The target is dihydrofolate reductase from Gammaproteobacteria.

Target sequence: MEITLIAALNNAYTIGINQSLPWHLPKDLKFFMDTTKHHTIIMGRKTFESIGKPLPHRRNIVITSQKLTVDGIELYSSLTDALNACKDDKEVFITGGSRIYQEALPIATKMYLTFVNSWDEGDTYFPYFNPHHWTRANIQYIEKDDKHAFDFSFQTFIKKKAC

Starting minibinder: MKKKKPLTIKEIDKLALKFLEENKELIKKGFDDEEEEEKIFEELYEKFMEELKEYIPKNGKFSEATLYYAKTSFVFFYDEKKNQ

In silico complex, binder last:
């Protein structure tokens, strides 16, 4: 099973501020929605609350010890339990927040990271990862324009096999 | 030495790529010997990080995140150059 982190982070490794993104990048949203469509997404409770509703056309899993009464989501108390519920999946996406990225990073097999050229500091951050453990399979630069206030890059990372 | 505002991710990538292109013949010498390659990598990494110091403001330094991105950019471009 592929365990894929998908995130956007900036020059300060910020992924969020006050439960929202500090940027608006339609092409990054489209990439996220297209990439995760028809797959399972796994997120923490705060990330789900910031989205406000389950995302359509994919299996929505929320990690929380709280009881939530929301149609269209599955609840688990841990990342391990969530992953056990996905054992028949070919690929699952870890979509945040910071704590869930940290827990998943050691067992992740792929990452889709969007690096945004902005300096906004926030209250949630993407974990540092050891680049020697990863191979960059792709990088694509996107220039700012009338709909994108910042330059950014899409980068794809594949976990190296243990030596 | 002229100091500028903190480097963007794109500027760091350009510096890493330029540095590694200028040193590609040295990188090629290590392809056949894992121990020699490791020594070449460490030497080039130290030189690259030292050149980045010229972009640090006189009274400041790169943020921890910026330095960490610079390391990651260097590692990935080094690996890519090695495969050319």
């Amino acid at each position: 099973m592929e365990i894929t982190l998908i995130a956007a982070l900036n020059n300060a490794y910020t992924i969020g501020i006050n439960q929202s993104l500090p940027w608006h990048l339609p092409k990054d949203l489209k990439f996220f929605m297209d990439t995760t469509k028809h797959h399972t997404i796994i997120m923490g409770r705060k990330t789900f609350e910031s989205i406000g509703k389950p995302l359509p056309h994919r299996r929505n899993i929320v990690i929380t010890s709280q009881k939530l009464t929301v149609d269209g989501i599955e609840l688990y108390s841990s990342l391990t339990d969530a992953l056990n519920a996905c054992k028949d999946d070919k690929e699952v996406f870890i979509t945040g927040g910071s704590r869930i990225y940290q827990e998943a990073l050691p067992i992740a097999t792929k990452m889709y990271l969007t690096f945004v050229n902005s300096w906004d500091e926030g209250d949630t951050y993407f974990p540092y990862f050891n680049p020697h453990h990863w191979t960059r399979a792709n990088i694509q630069y996107i220039e700012k324009d009338d709909k994108h206030a910042f330059d950014f890059s899409f980068q794809t990372f594949i976990k190296k096999k243990a030596c | 030495m002229k100091k500028k505002k903190p480097l963007t991710i794109k500027e760091i990538d350009k510096l890493a790529l330029k540095f590694l292109e200028e040193n590609k013949e040295l990188i090629k010498k290590g392809f056949d010997d894992e121990e020699e390659e490791e020594k070449i990598f460490e030497e080039l990494y130290e030189k690259f990080m030292e050149e980045l110091k010229e972009y640090i403001p006189k009274n400041g330094k790169f943020s921890e995140a910026t330095l960490y991105y610079a390391k990651t950019s260097f590692v990935f471009f080094y690996d890519e150059k090695k495969n050319q």

Every structure and every effect on binding described here comes from a computer prediction, not from a laboratory test.

The first variant makes two swaps in the binder, P6V and Y68W. Pro6, in the opening loop, rests against the target's Trp119. Tyr68, in helix 3, lies against the target's Tyr128 and Phe129 and hydrogen bonds to the backbone of Phe129. With both swaps, predicted binding stays about level, so neither is kept.

Val6 still meets Trp119. Trp68 keeps the backbone hydrogen bond, though its ring now lies against the target's Tyr13 and Tyr128. Both replacements can apparently do much the same job as the originals, although a paired change could hide a gain that cancels a loss.

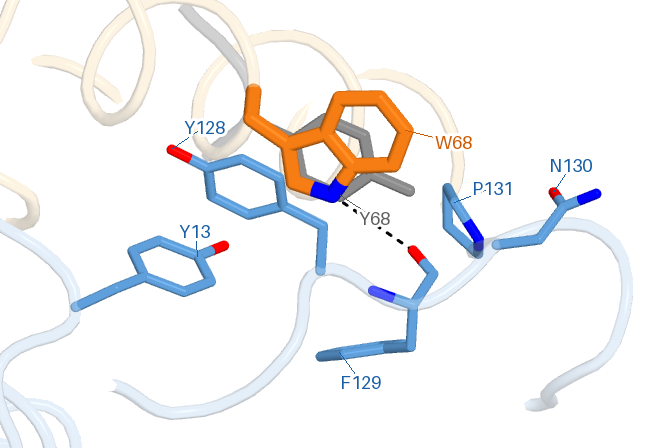
Y68W near the target's Tyr13, Tyr128, Phe129 and Pro131, with the old side chain in gray, the new one in orange and target residues in blue. Each close-up shows one of several predicted models, with close polar atoms joined by dashes; the text counts only contacts that most of the models share.

Next comes A65L, in helix 3. The binder's Ala65 nestles against the target's Ala12 and Tyr13, and its backbone hydrogen bonds to Tyr128. Compared with the starting design, this variant is predicted to bind far worse, and it is dropped.

No reliable binding arrangement emerges, so there are no new contacts to inspect. A likely explanation is space: alanine lets a helix approach a surface closely, and leucine may be too bulky to allow that here.

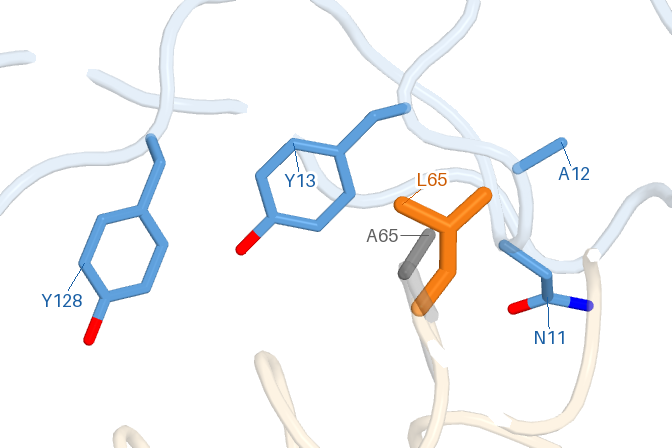
A65L beside the target's Asn11, Ala12, Tyr13 and Tyr128.

L7F changes a binder loop residue that only grazes the target's Trp119. Carrying this swap, the modelled complex appears less stable than the starting one, so leucine stays.

Phe7 merely brushes the target's Asn11, Asn117 and Trp119. Meanwhile, the binder's Ile9 loses its contact with Asn11 and its backbone hydrogen bond to Asn117, and Ala65 loses its bond to Tyr128. The ring seems to disturb its neighbors without finding a useful seat of its own.

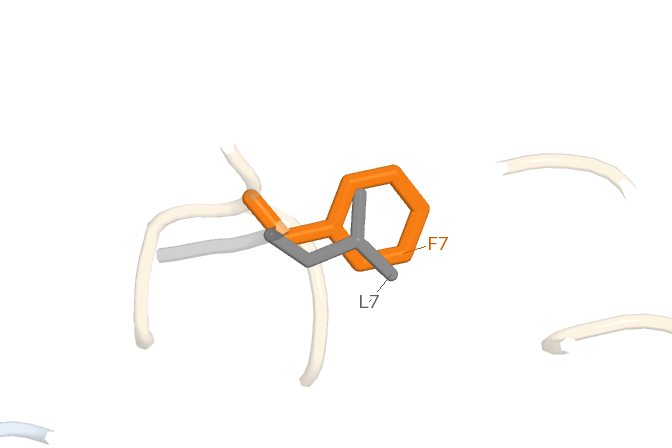
L7F in the binder, with no target residue near enough to be drawn.

D13S shortens a side chain in the binder's helix 1, where Asp13 both touches and hydrogen bonds to the target's Tyr141. With serine here, affinity is expected to fall sharply, and the swap is discarded.

The prediction cannot place this variant on the target with any certainty. Serine can form hydrogen bonds, but it is shorter and uncharged, and may be a poor stand-in for a carboxylate accepting a bond from a tyrosine hydroxyl.

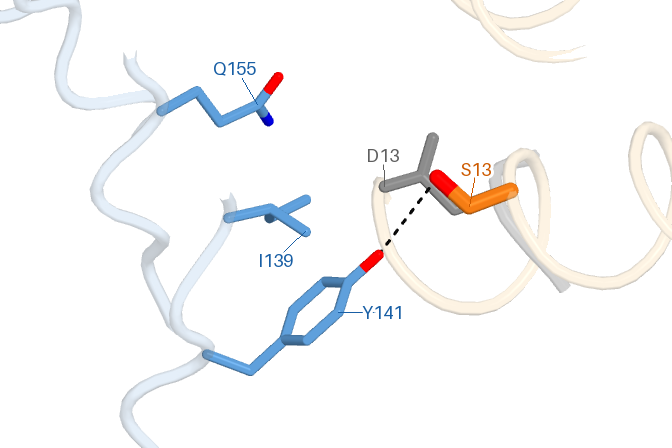
D13S with the target's Ile139, Tyr141 and Gln155.

Y68L returns to the binder tyrosine that lies on the target's Tyr128 and Phe129 and bonds to the latter's backbone. What this swap does in the model is reduce binding, so the starting design remains the best so far.

Leu68 touches the target's Tyr13 and Tyr128, but its side chain cannot make a hydrogen bond. The binder's Ala65 also loses its bond to Tyr128. Since tryptophan was tolerated in the earlier pair, this position seems to suit an aromatic ring that carries a hydrogen bond donor.

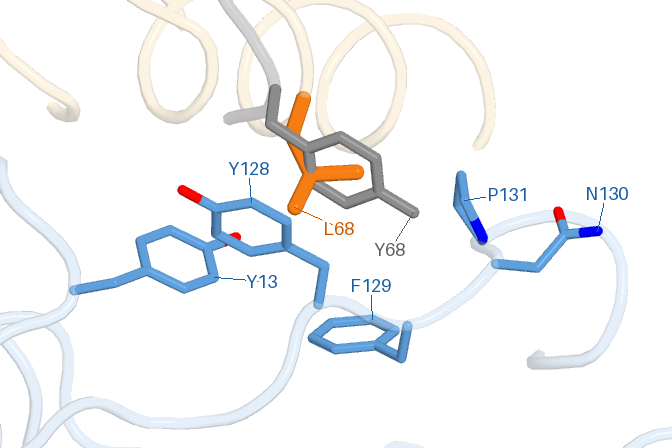
Y68L among the target's Tyr13, Tyr128, Phe129 and Pro131.

Farther along helix 3, F77M replaces a ring that leans on the target's Arg136. Predicted binding drops, and phenylalanine is retained.

Met77 hardly reaches the arginine. Other contacts fade too, including the backbone bond from the binder's Ile9 to the target's Asn117. An aromatic face pairs well with arginine's flat, positively charged tip, and a flexible methionine probably offers less.

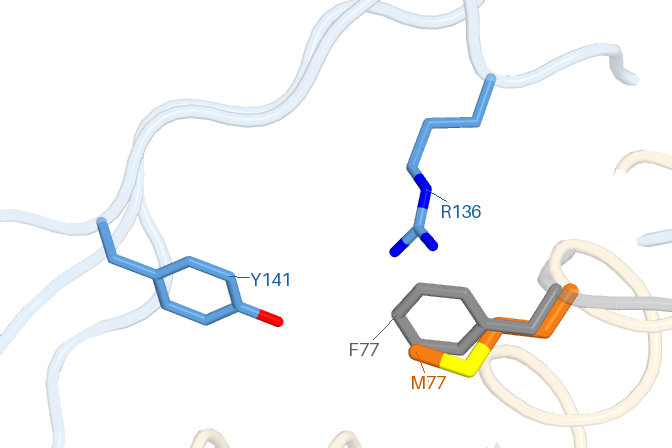
F77M next to the target's Arg136 and Tyr141.

Another variant combines P6F and I9H. The binder's Pro6 touches the target's Trp119, while Ile9, in helix 1, sits against Asn11 and Phe115 and makes a backbone hydrogen bond to Asn117. Next to the starting design, this variant is predicted to bind better. It becomes the best design so far, and both swaps carry forward.

Phe6 now puts an aromatic ring against Trp119. His9 preserves isoleucine's contacts and adds a hydrogen bond to Asn11, and the binder's Glu64 gains one to the target's Tyr128. Ring-to-ring contact and a polar partner for asparagine are both plausible benefits, but the swaps arrive together, so neither can claim the credit.

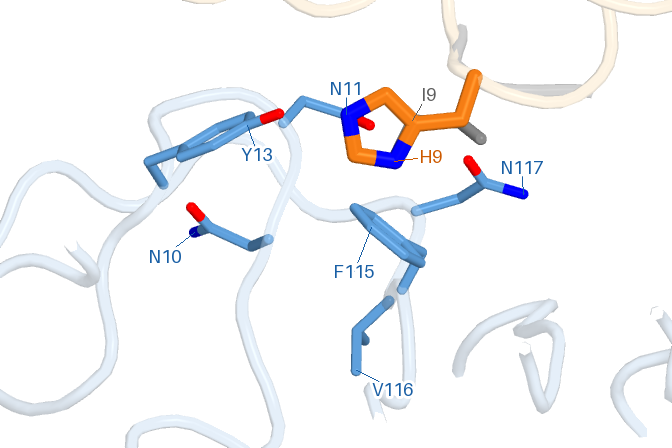
I9H with the target's Asn11, Tyr13, Phe115 and Asn117.

On this new background, F77L again replaces the binder ring resting on the target's Arg136. The modelled complex appears far less stable than the best design so far, and the swap is rejected.

Like methionine, leucine makes only glancing contact with the arginine, and the new bond between the binder's Glu64 and the target's Tyr128 disappears. Being hydrophobic does not seem to be enough at position 77, which points again to the flat ring.

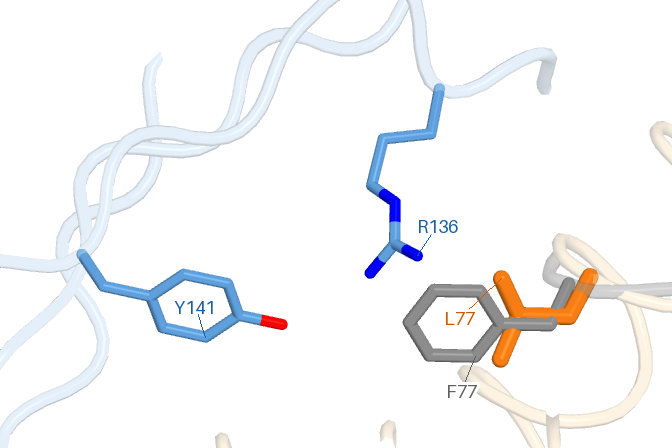
F77L alongside the target's Arg136 and Tyr141.

H9N replaces the binder histidine that touches the target's Asn11 and Phe115 and hydrogen bonds to Asn11 and Asn117. With this swap, predicted affinity stays roughly where it is, so the design keeps His9.

Asn9 holds on to the bond with Asn11 but gives up the other contacts. The polar link may matter more than the bulk here, though the contacts alone don't explain why losing so much costs so little.

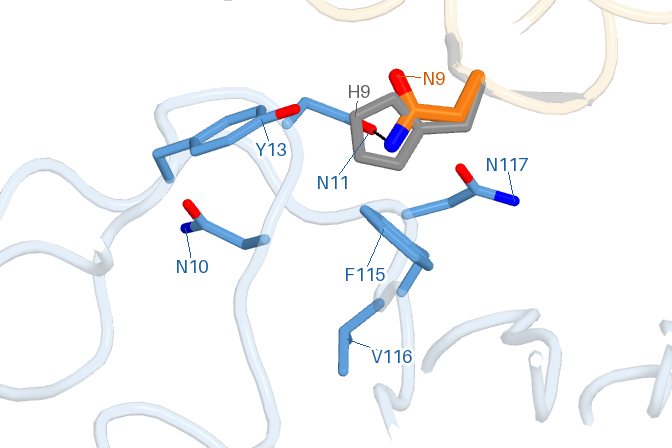
H9N near the target's Asn11, Tyr13, Phe115 and Asn117.

The following variant pairs H9N with F77K, changing both the binder histidine by the target's Asn11 and Phe115 and the ring on its Arg136. Together, these swaps greatly reduce predicted binding, and neither is adopted.

This time Asn9 only skims Asn11 and Phe115, with no hydrogen bond, while Lys77 brings a positive charge close to the positive Arg136. Because H9N alone made little difference, suspicion falls on the lysine, although the two swaps may also compound each other.

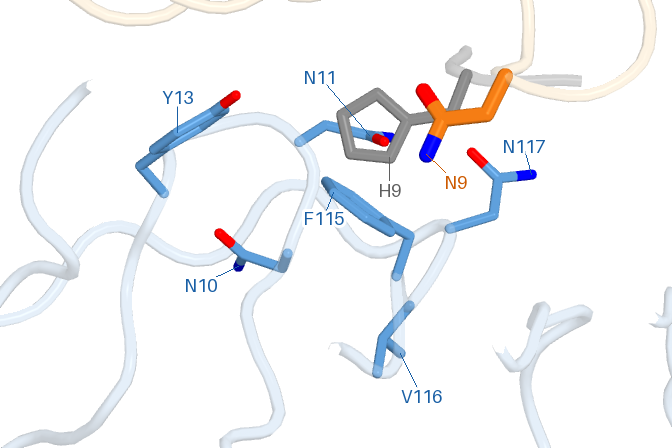
H9N, from the paired variant, with the target's Asn11, Tyr13, Phe115 and Asn117.

D13V revisits the binder aspartate that touches and hydrogen bonds to the target's Tyr141. Predicted binding falls steeply, so Asp13 stays.

As with serine, the model finds no trustworthy placement for the binder. Valine's side chain cannot hydrogen bond at all. With a small polar residue and a hydrophobic one both faring so poorly, the carboxylate itself looks important.

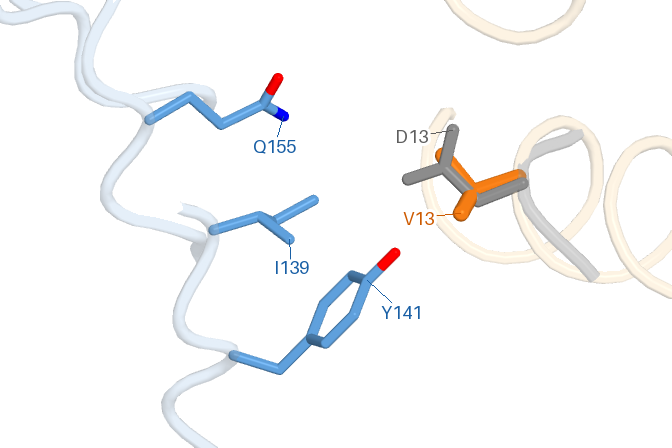
D13V, overlaid on the earlier design's pose, with the target's Ile139, Tyr141 and Gln155.

K10R exchanges one positive side chain for another in helix 1. The binder's Lys10 lies along the target's Tyr141 and forms a salt bridge with Glu143. This variant is predicted to bind better than the best design so far and takes its place, with Arg10 joining Phe6 and His9.

Arg10 still lies on Tyr141, but the salt bridge is absent from this model, so the contacts don't account for the gain. One possibility is that arginine's flat tip sits better against the tyrosine ring.

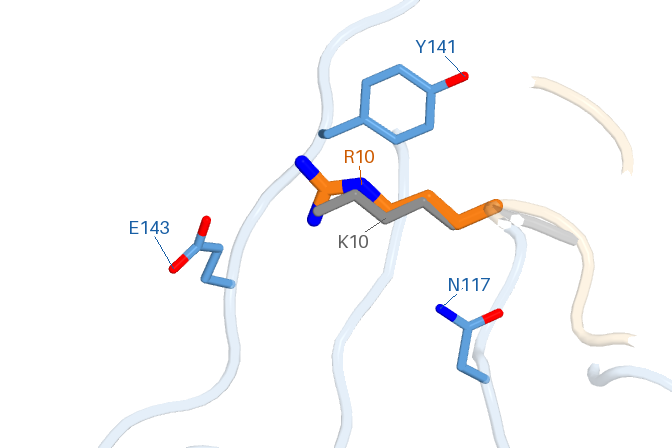
K10R beside the target's Asn117, Tyr141 and Glu143.

K71Y changes a helix 3 lysine that touched the target's Pro131 in the starting design but has no consistent partner at this stage. Carrying tyrosine, the modelled complex appears more stable, and this variant becomes the best design so far.

Tyr71 settles against the target's Pro131 and hydrogen bonds to His132. Elsewhere, the binder's Pro57 comes into contact with the target's Trp119. Tyrosine probably suits this spot because it offers both a ring for the proline and a hydroxyl for the histidine.

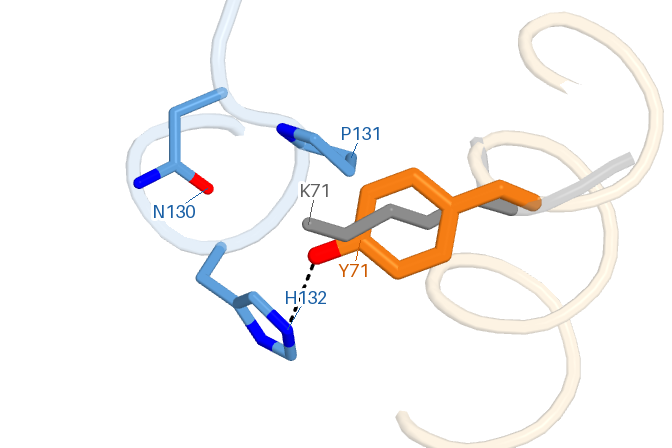
K71Y with the target's Asn130, Pro131 and His132.

F77K now appears on its own, replacing the binder ring on the target's Arg136 in a design that includes Arg10 and Tyr71. Affinity is expected to decrease, and the swap is left out.

Lys77 again places like charges side by side. Arg136 loses its salt bridge to the binder's Glu80 and forms one with Asp13 instead. Repulsion and the missing ring probably both contribute. The penalty is milder than with H9N alongside, but the backgrounds differ, so the comparison is loose.

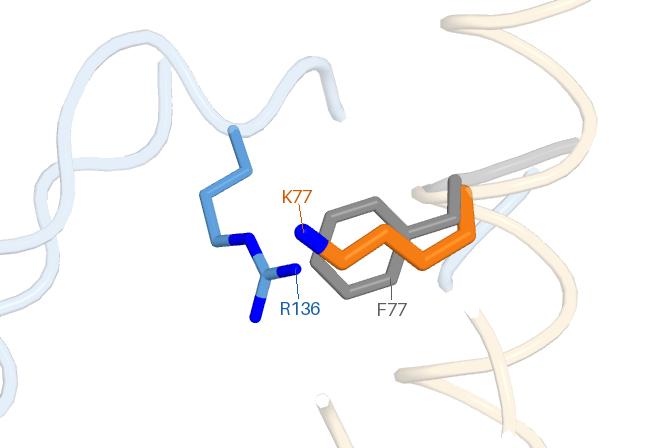
F77K next to the target's Arg136.

T8P alters the binder's loop just before helix 1, where Thr8 touches the target's Asn117. This swap leaves predicted binding about as it was, so threonine remains.

Pro8 contacts the target's Trp119 instead. The binder's His9 now bonds to Asn11 through its backbone, and Arg10 gains a salt bridge with the target's Asp151, while the binder's Pro57 and Lys61 lose their contacts. The gains and losses appear to cancel.

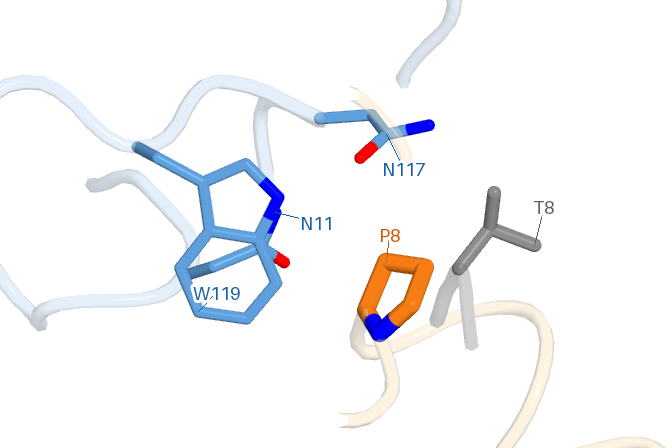
T8P near the target's Asn11, Asn117 and Trp119.

The best design overall carries P6F, I9H, K10R and K71Y. It is predicted to bind far better than the starting design, with a confidently modelled interface in which Arg10 does form the salt bridge to the target's Glu143.

Final sequence: MKKKKFLTHREIDKLALKFLEENKELIKKGFDDEEEEEKIFEELYEKFMEELKEYIPKNGKFSEATLYYAYTSFVFFYDEKKNQ

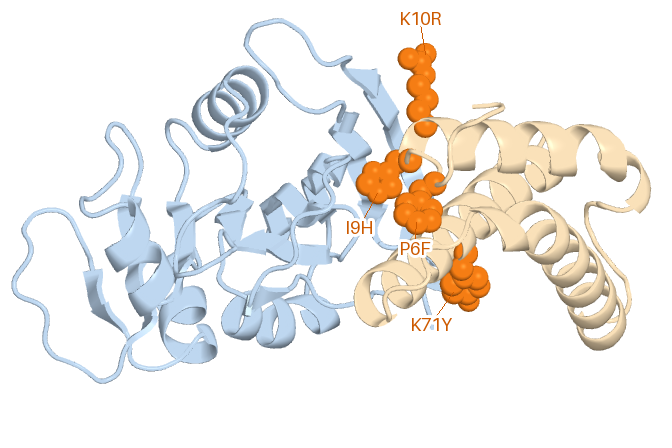
The whole final complex, with the target in pale blue, the binder in pale orange and the side chains that differ from the start as orange spheres.

For this target, the predictions favor a binder that engages through helices 1 and 3 and the opening loop. In helix 1, they favor aspartate at position 13 for the target's Tyr141 and arginine at 10 beside the same ring. Histidine at 9, facing the target's Asn11, and phenylalanine at 6, on its Trp119, are favored as a pair, with asparagine an acceptable substitute at 9.

In helix 3, they favor a small residue at 65, by the target's Ala12, and an aromatic hydrogen bond donor at 68 for the backbone of its Phe129. Tyrosine at 71 suits the target's Pro131 and His132, and phenylalanine at 77 suits its Arg136. The binder's Phe76 sits among the target's Phe129, Trp134 and Phe157, while Asp79 and Glu80 pair with the target's Lys160 and Arg136, though these three binder positions were never varied.

The predictions argue most strongly against adding bulk at 65, giving up the carboxylate at 13, or trading the ring at 77 for a nonaromatic or positively charged side chain. They also disfavor leucine at 68 and phenylalanine at 7.